User: The target is a DUF2187 domain-containing protein from Lacticaseibacillus, and the binder is a nanobody.

Target: MAQVITVGETVDVKKSKQVPLSFTGTVEKLYANAALLTIDSFNKADKEVVDDLKNRTVVNYKDIKKDGQAVEPPAPEEPTGRNNRSAKTTKK

Starting nanobody: QLQLVESGGGLVQAGGSLRLSCTASGSTGYMGWFRQGPGKEREFVASINESGTTTYYVDSVKGRFTISRDNAKNTLYLQMNSLKSEDTAVYYCAATSGYLGFYFEHWGKGTRVTVSS

Co-folded model of the target and the binder:
């Protein structure tokens, strides 16, 4: 169900128990647990807060959706050039 | 590492008032209050920007709670009026580093508020 997101994608943040602001934004940068988002579209009642944030905020991935689906960052790249991948693939 | 220490919790009757404080060990960006009721997830209550000029509240406390800060004392406040039993929770102080918005990196240990009917 989780969708891998990358820089430049449009995502949604819905007001929740953890994040008090609803908006549509663009991924600017990906961190381990959160993404920096440009705030593109928001409730006009929130303009003062959005202006104070300078139209950018960091949001935990658990609070981000894309097309109604949970999101995750890309897998990190290891400096050695190899991932230690041992997960079994299950056909359905 | 930034430290946040809450105080001011206690037992209060419904309809009463209580003022929480949170002292930070240094400068902070956005600060906020979260609360966790029995058997519930921690939830946002209120936030305030660095200068103290922009505030934001969850709808259930709007008009009853007032967040403020005194930057000379590195202290955040929550004035809670017209308290209801559903306000019973452990209240946590939270803070961001710089301009990280609503990504609260620093958390206090909490102060308990119990509202009796």

What is the site like?

Advisor: It includes a helical patch with acidic Glu48 and Asp52 and hydrophobic Val49 and Leu53, loop residues such as Lys17, Pro20 and Asp46, and strand residues Thr57 and Val58. Numbering is sequential along each chain, not by an antibody scheme. All structures and binding changes here are computed predictions, not observations.

User: How would binding shift with leucine in place of the binder's Tyr56?

Advisor: It would likely weaken. Tyr56 hydrogen-bonds to the target's Lys15, Asp46 and Pro20 backbone, and rests against Val49. Leucine's side chain cannot form such bonds, a plausible cause, though the mutant cannot be placed reliably. The start remains the reference, meaning the best design so far.

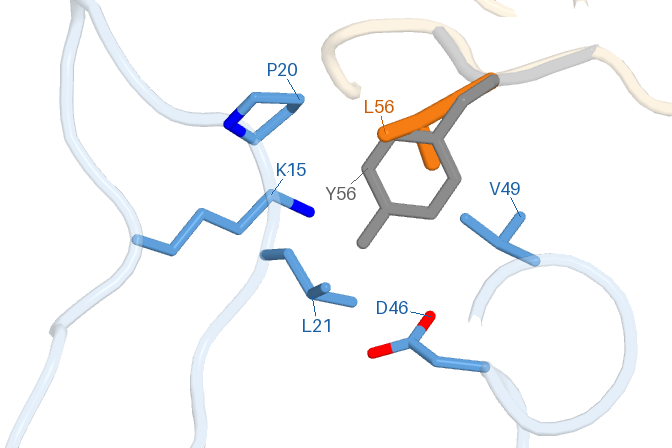
Leucine (orange) replacing Tyr56 (gray), overlaid on the earlier pose, with target Lys15, Pro20 and Asp46 (blue). The close-ups each come from a single predicted structure, whose polar contacts are dashed; the text goes by what most predictions agree on, which may be fewer bonds.

User: Tell me if glycine in place of the binder's Ser97 compromises binding.

Advisor: No, predicted binding is about the same. Neither residue steadily touches the target, although the pose shifts and binder Tyr56 loses its bond to target Asp46. The reference stays.

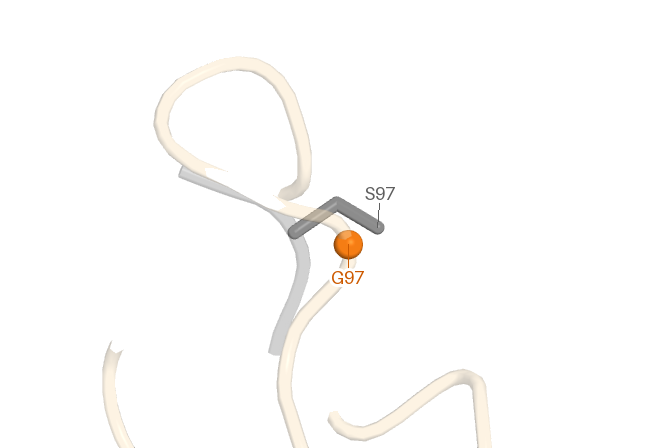
Glycine replacing Ser97, with the old binder overlaid on the new pose.

User: With serine in place of Thr96, is the binder stronger or weaker than the reference?

Advisor: Stronger, by prediction. Neither residue holds a target contact, but binder Leu100 now settles against target Val58, suggesting an indirect effect. This mutant becomes the reference.

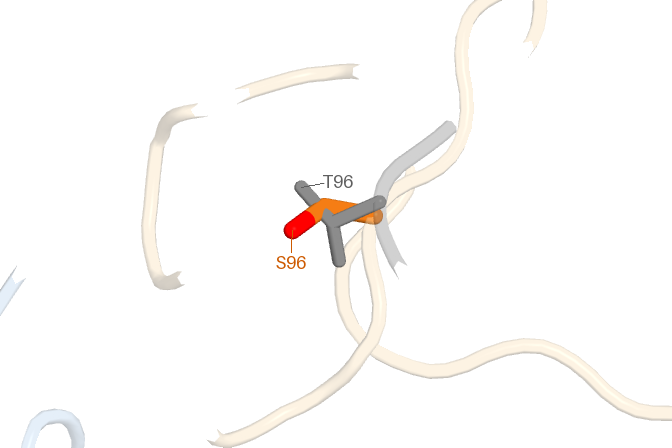
Serine replacing the binder's Thr96.

User: What would asparagine in place of the binder's Tyr30 do to binding?

Advisor: Probably weaken it. Tyr30 hydrogen-bonds to target Asp52 and leans on Leu53, while asparagine, perhaps too short, holds neither. Despite a new salt bridge from binder Glu43 to target Lys17, the swap is dropped.

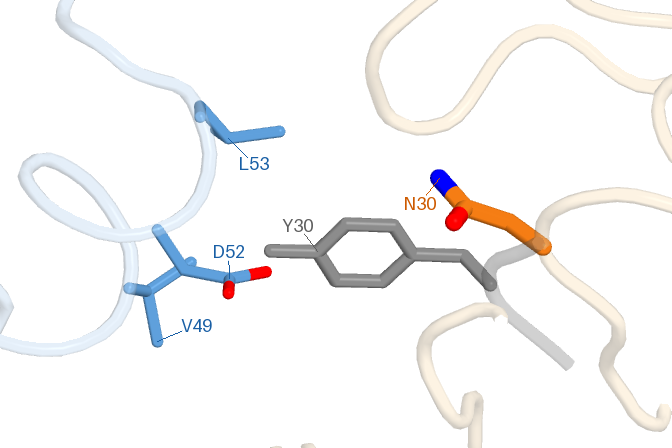
Asparagine replacing Tyr30, with target Val49, Asp52 and Leu53.

User: Does arginine in place of that same Tyr30 compromise binding?

Advisor: It doesn't; it is predicted to strengthen it. Arginine gives up target Leu53 but turns the hydrogen bond with Asp52 into a salt bridge. Its long, positive side chain seems well suited to that carboxylate. Arg30 joins Ser96 in the reference.

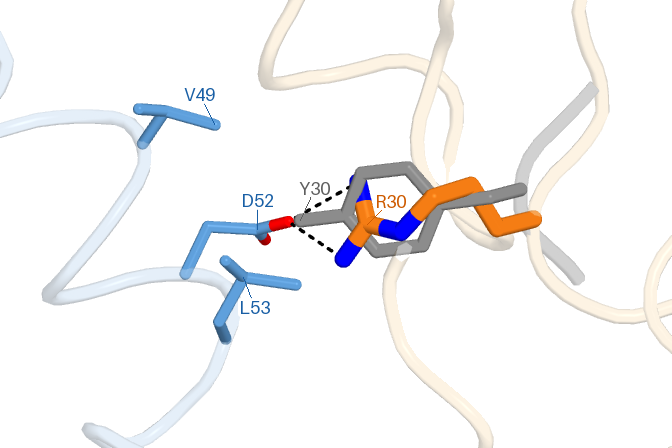
Arginine replacing Tyr30, with target Val49, Asp52 and Leu53.

User: Is the binder stronger or weaker with tyrosine in place of its Phe102?

Advisor: Likely weaker. Both rings contact target Pro20, Val49 and Leu53, and the backbone bond to Thr57 survives, but tyrosine loses Leu21. This hydrophobic patch may accommodate a hydroxyl poorly. Binder Arg42 also loses its backbone bond to target Gln18. Phe102 stays.

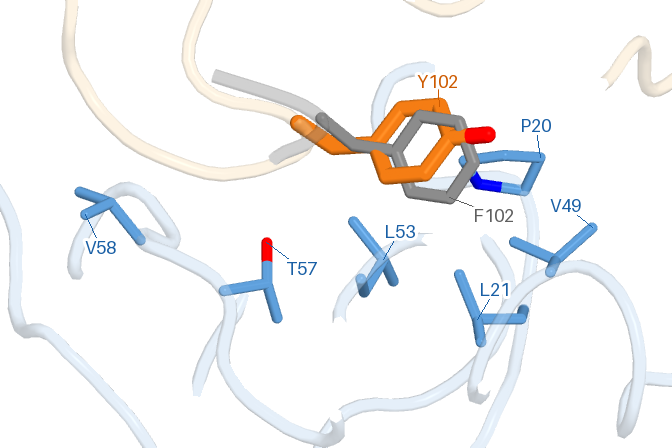
Tyrosine replacing Phe102, with target Pro20, Leu21, Val49 and Leu53.

User: How would binding shift if the binder took glycine in place of Leu100 and methionine in place of Phe102?

Advisor: It would likely weaken. Backbone bonds to target Thr57 and Val58 persist, but glycine has no side chain to lay against Val58, and methionine keeps Leu53 while losing Pro20, Leu21 and Val49. Reduced hydrophobic contact probably matters, though neither swap can be singled out. Neither is kept.

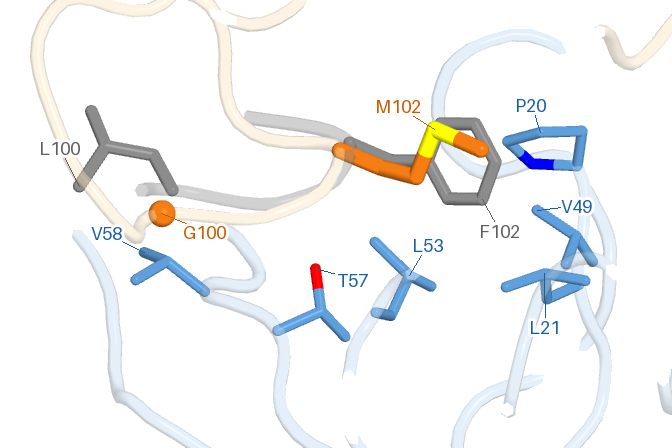
Glycine and methionine replacing Leu100 and Phe102, with target Pro20, Leu53 and Val58.

User: Tell me if tyrosine in place of the binder's Phe104 compromises binding.

Advisor: Yes, predicted binding suffers. Neither residue has a stable target contact, so the contacts don't explain it. The reference is unchanged.

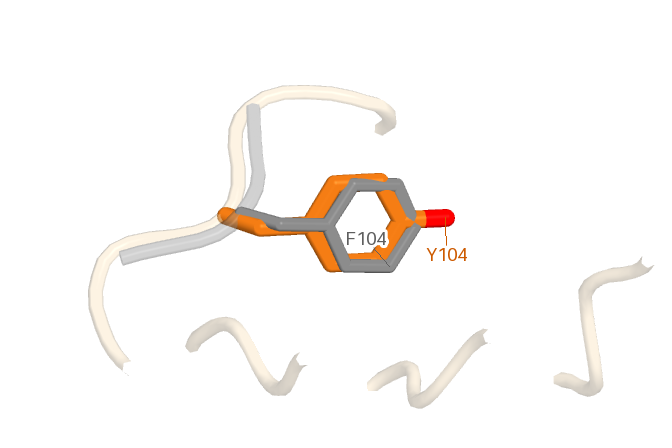
Tyrosine replacing the binder's Phe104.

User: Which describes a binder with lysine in place of Arg30 and glycine in place of Thr54: stronger or weaker?

Advisor: Far weaker, as modelled. Lysine keeps the charge but not the salt bridge to target Asp52, and glycine loses threonine's contacts with Glu48 and Asp52. The pose shifts, and binder Asn49 also loses its bond to Asp52. Loosening from this helix may be the cause, but the swaps' effects cannot be separated. Both are dropped.

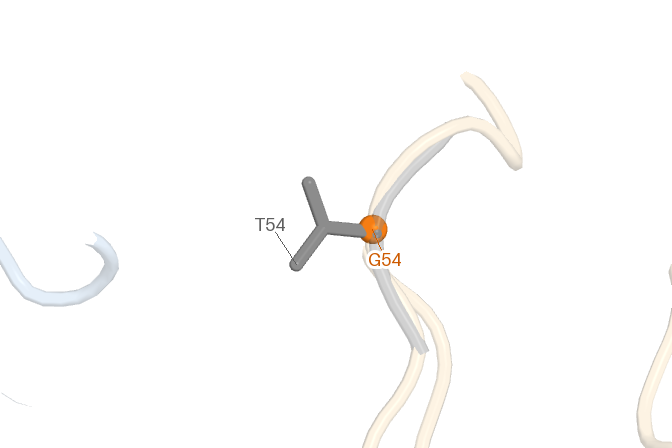
Glycine replacing Thr54, with the old binder overlaid on the new pose.

User: How would binding respond to arginine in place of the binder's Thr54?

Advisor: It would probably weaken greatly. Despite the acidic surroundings, arginine only rests against target Asp52, forms no salt bridge and loses Glu48. Hydrogen bonds from binder Tyr56 to target Asp46 and binder Leu100 to target Thr57 also go, suggesting that its bulk disturbs the fit. Thr54 stays.

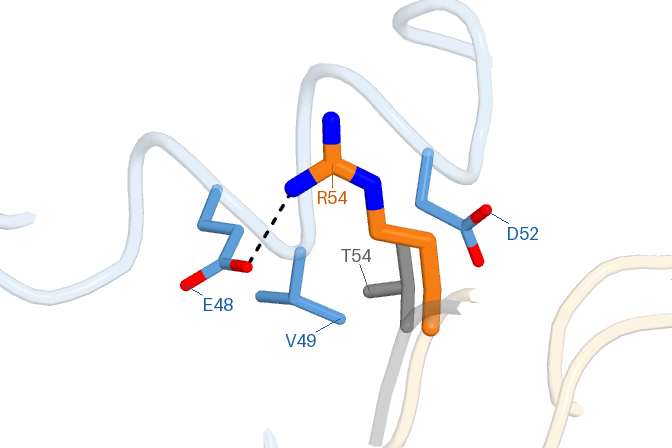
Arginine replacing Thr54, with target Glu48, Val49 and Asp52.

User: Does tyrosine in place of the binder's Asn49 compromise binding?

Advisor: Yes, severely, in the prediction. Asn49 sits against target Asp52 and hydrogen-bonds to it. A large ring may not fit there, although no dependable pose is available to confirm that. The reference keeps Asn49.

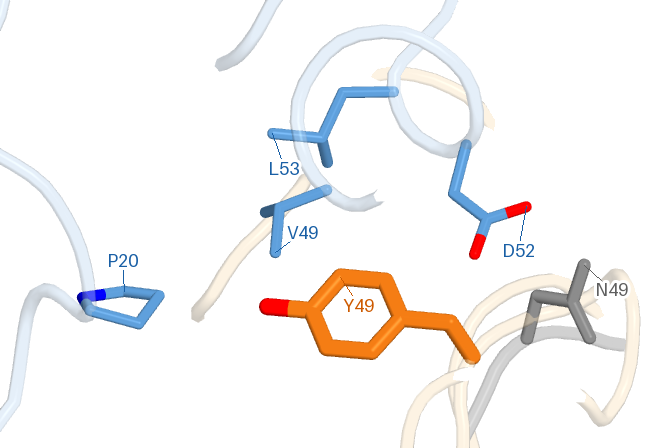
Tyrosine replacing Asn49, with target Pro20, Val49, Asp52 and Leu53.

User: Is the binder stronger or weaker with valine in place of Thr54 and arginine in place of Tyr99?

Advisor: It is expected to be stronger. Valine, similar to threonine in size and branching, keeps the contacts with target Glu48 and Asp52. Tyr99 only grazes target Lys54, and Arg99 has no lasting partner. These contacts don't explain the gain or show which swap supplies it. Both enter the reference.

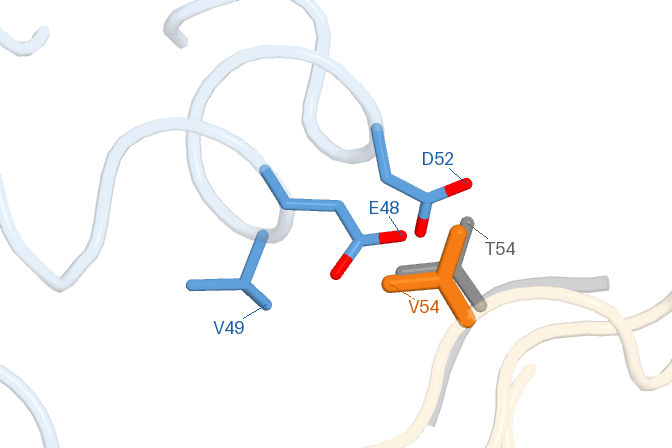
Valine replacing Thr54, with target Glu48, Val49 and Asp52.

User: What happens if the binder takes tyrosine in place of Gly101 and leucine in place of Phe102?

Advisor: Binding would likely weaken sharply. Tyrosine reaches target Val58, but leucine, while touching Pro20 and Thr57, loses Val49 and Leu53. Binder Tyr103 also leaves target Ala34. Crowding at 101 or the missing ring at 102 could be responsible. Neither swap is kept.

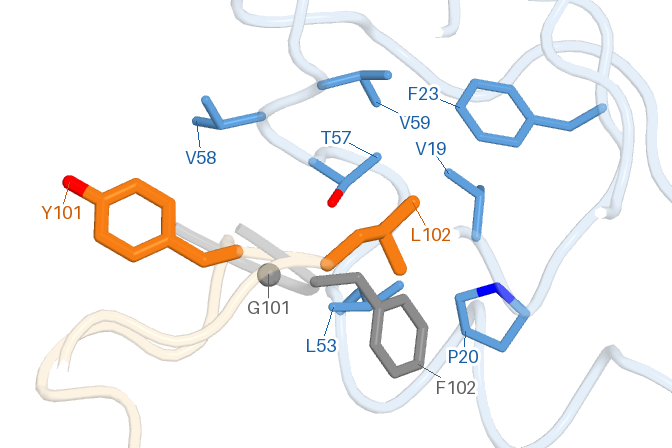
Tyrosine and leucine replacing Gly101 and Phe102, with target Pro20, Leu53, Thr57 and Val58.

User: Tell me if glutamate in place of the binder's Gly101 compromises binding.

Advisor: Yes, the predicted loss is large. Glycine just brushes target Leu53 and Thr57, and the mutant's placement is uncertain. The position may need glycine's small size or backbone flexibility. Gly101 stays.

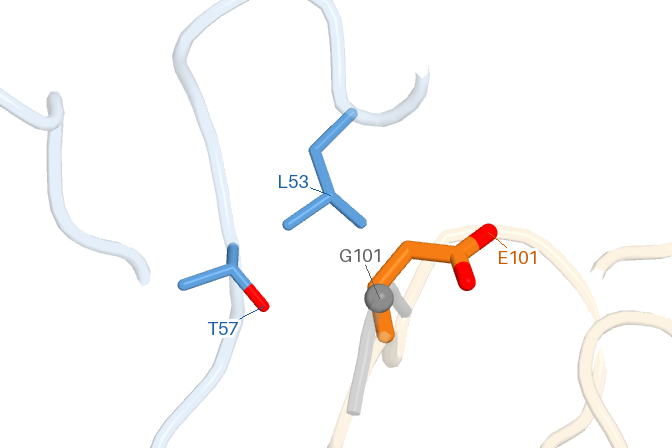
Glutamate replacing Gly101, with target Leu53 and Thr57.

User: Is the binder stronger or weaker with glycine in place of its Tyr56?

Advisor: Much weaker, by prediction. The hydrogen bonds to target Asp46 and the Pro20 backbone vanish, along with the ring's packing. Binder Val54 picks up target Val49, apparently too little to compensate. Together with the leucine mutant, this suggests that tyrosine's combination of ring and hydroxyl matters. The reference holds.

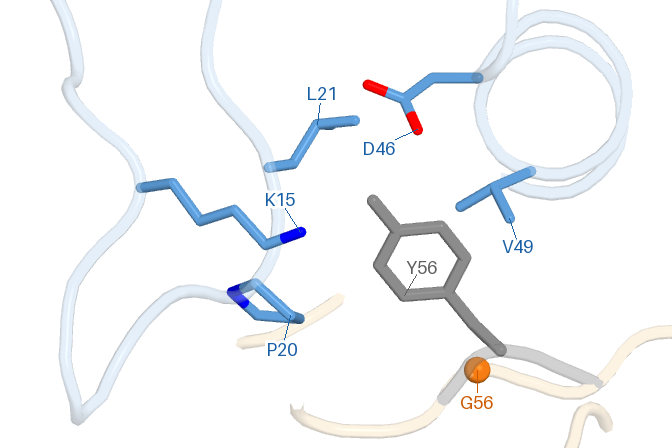
Glycine replacing Tyr56, with target Pro20, Asp46 and Val49.

User: How would binding shift with arginine in place of the binder's Leu100 and leucine in place of its Phe102?

Advisor: It would probably fall steeply. The original pair covers target Val58, Pro20, Val49 and Leu53, and a charge plus a smaller side chain may suit that hydrophobic surface poorly. The mutant has no reliable pose, and neither swap is isolated. Both are dropped.

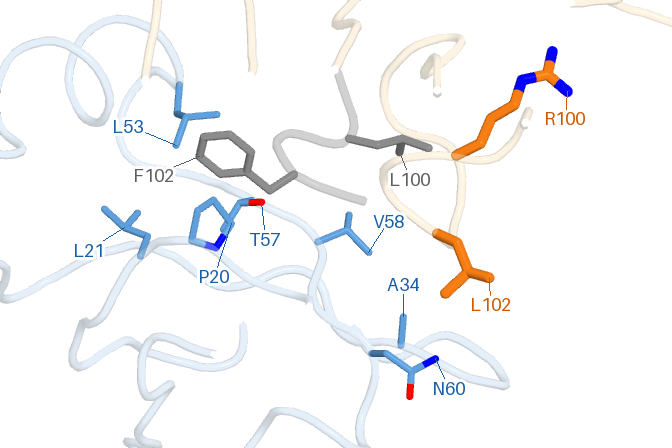
Arginine and leucine replacing Leu100 and Phe102, overlaid on the earlier pose, with target Pro20, Leu53, Thr57 and Val58.

User: Which design is best overall?

Advisor: The one carrying Arg30, Val54, Ser96 and Arg99: QLQLVESGGGLVQAGGSLRLSCTASGSTGRMGWFRQGPGKEREFVASINESGTVTYYVDSVKGRFTISRDNAKNTLYLQMNSLKSEDTAVYYCAASSGRLGFYFEHWGKGTRVTVSS

It is predicted to bind far better than the start, with moderate confidence in the modelled interface.

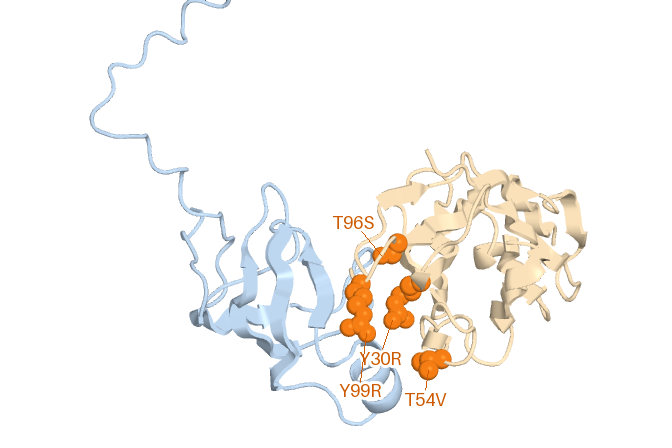
The final complex, with the target pale blue, the binder pale orange and the changed side chains as orange spheres.

User: What does this target want from a binder?

Advisor: The predictions favor arginine at binder position 30 and asparagine at 49, both engaging target Asp52, and tyrosine at 56, linking target Pro20 and Asp46. They favor phenylalanine at 102 against target Pro20, Val49 and Leu53, glycine at 101, and leucine at 100, whose backbone bonds to the target strand. Binder Tyr103 adds packing on target Ala34 and Val58, while binder residues 41 to 44 hold the target's Lys17 loop.

In the binder, Ser96 seems to help indirectly, and Val54 and Arg99 are supported only as a pair. The predictions argue against bulky replacements at 49, 54 or 101, shorter side chains at 30 or 56, added hydroxyls at 102 or 104, and assuming that any positive charge near the acidic helix will help.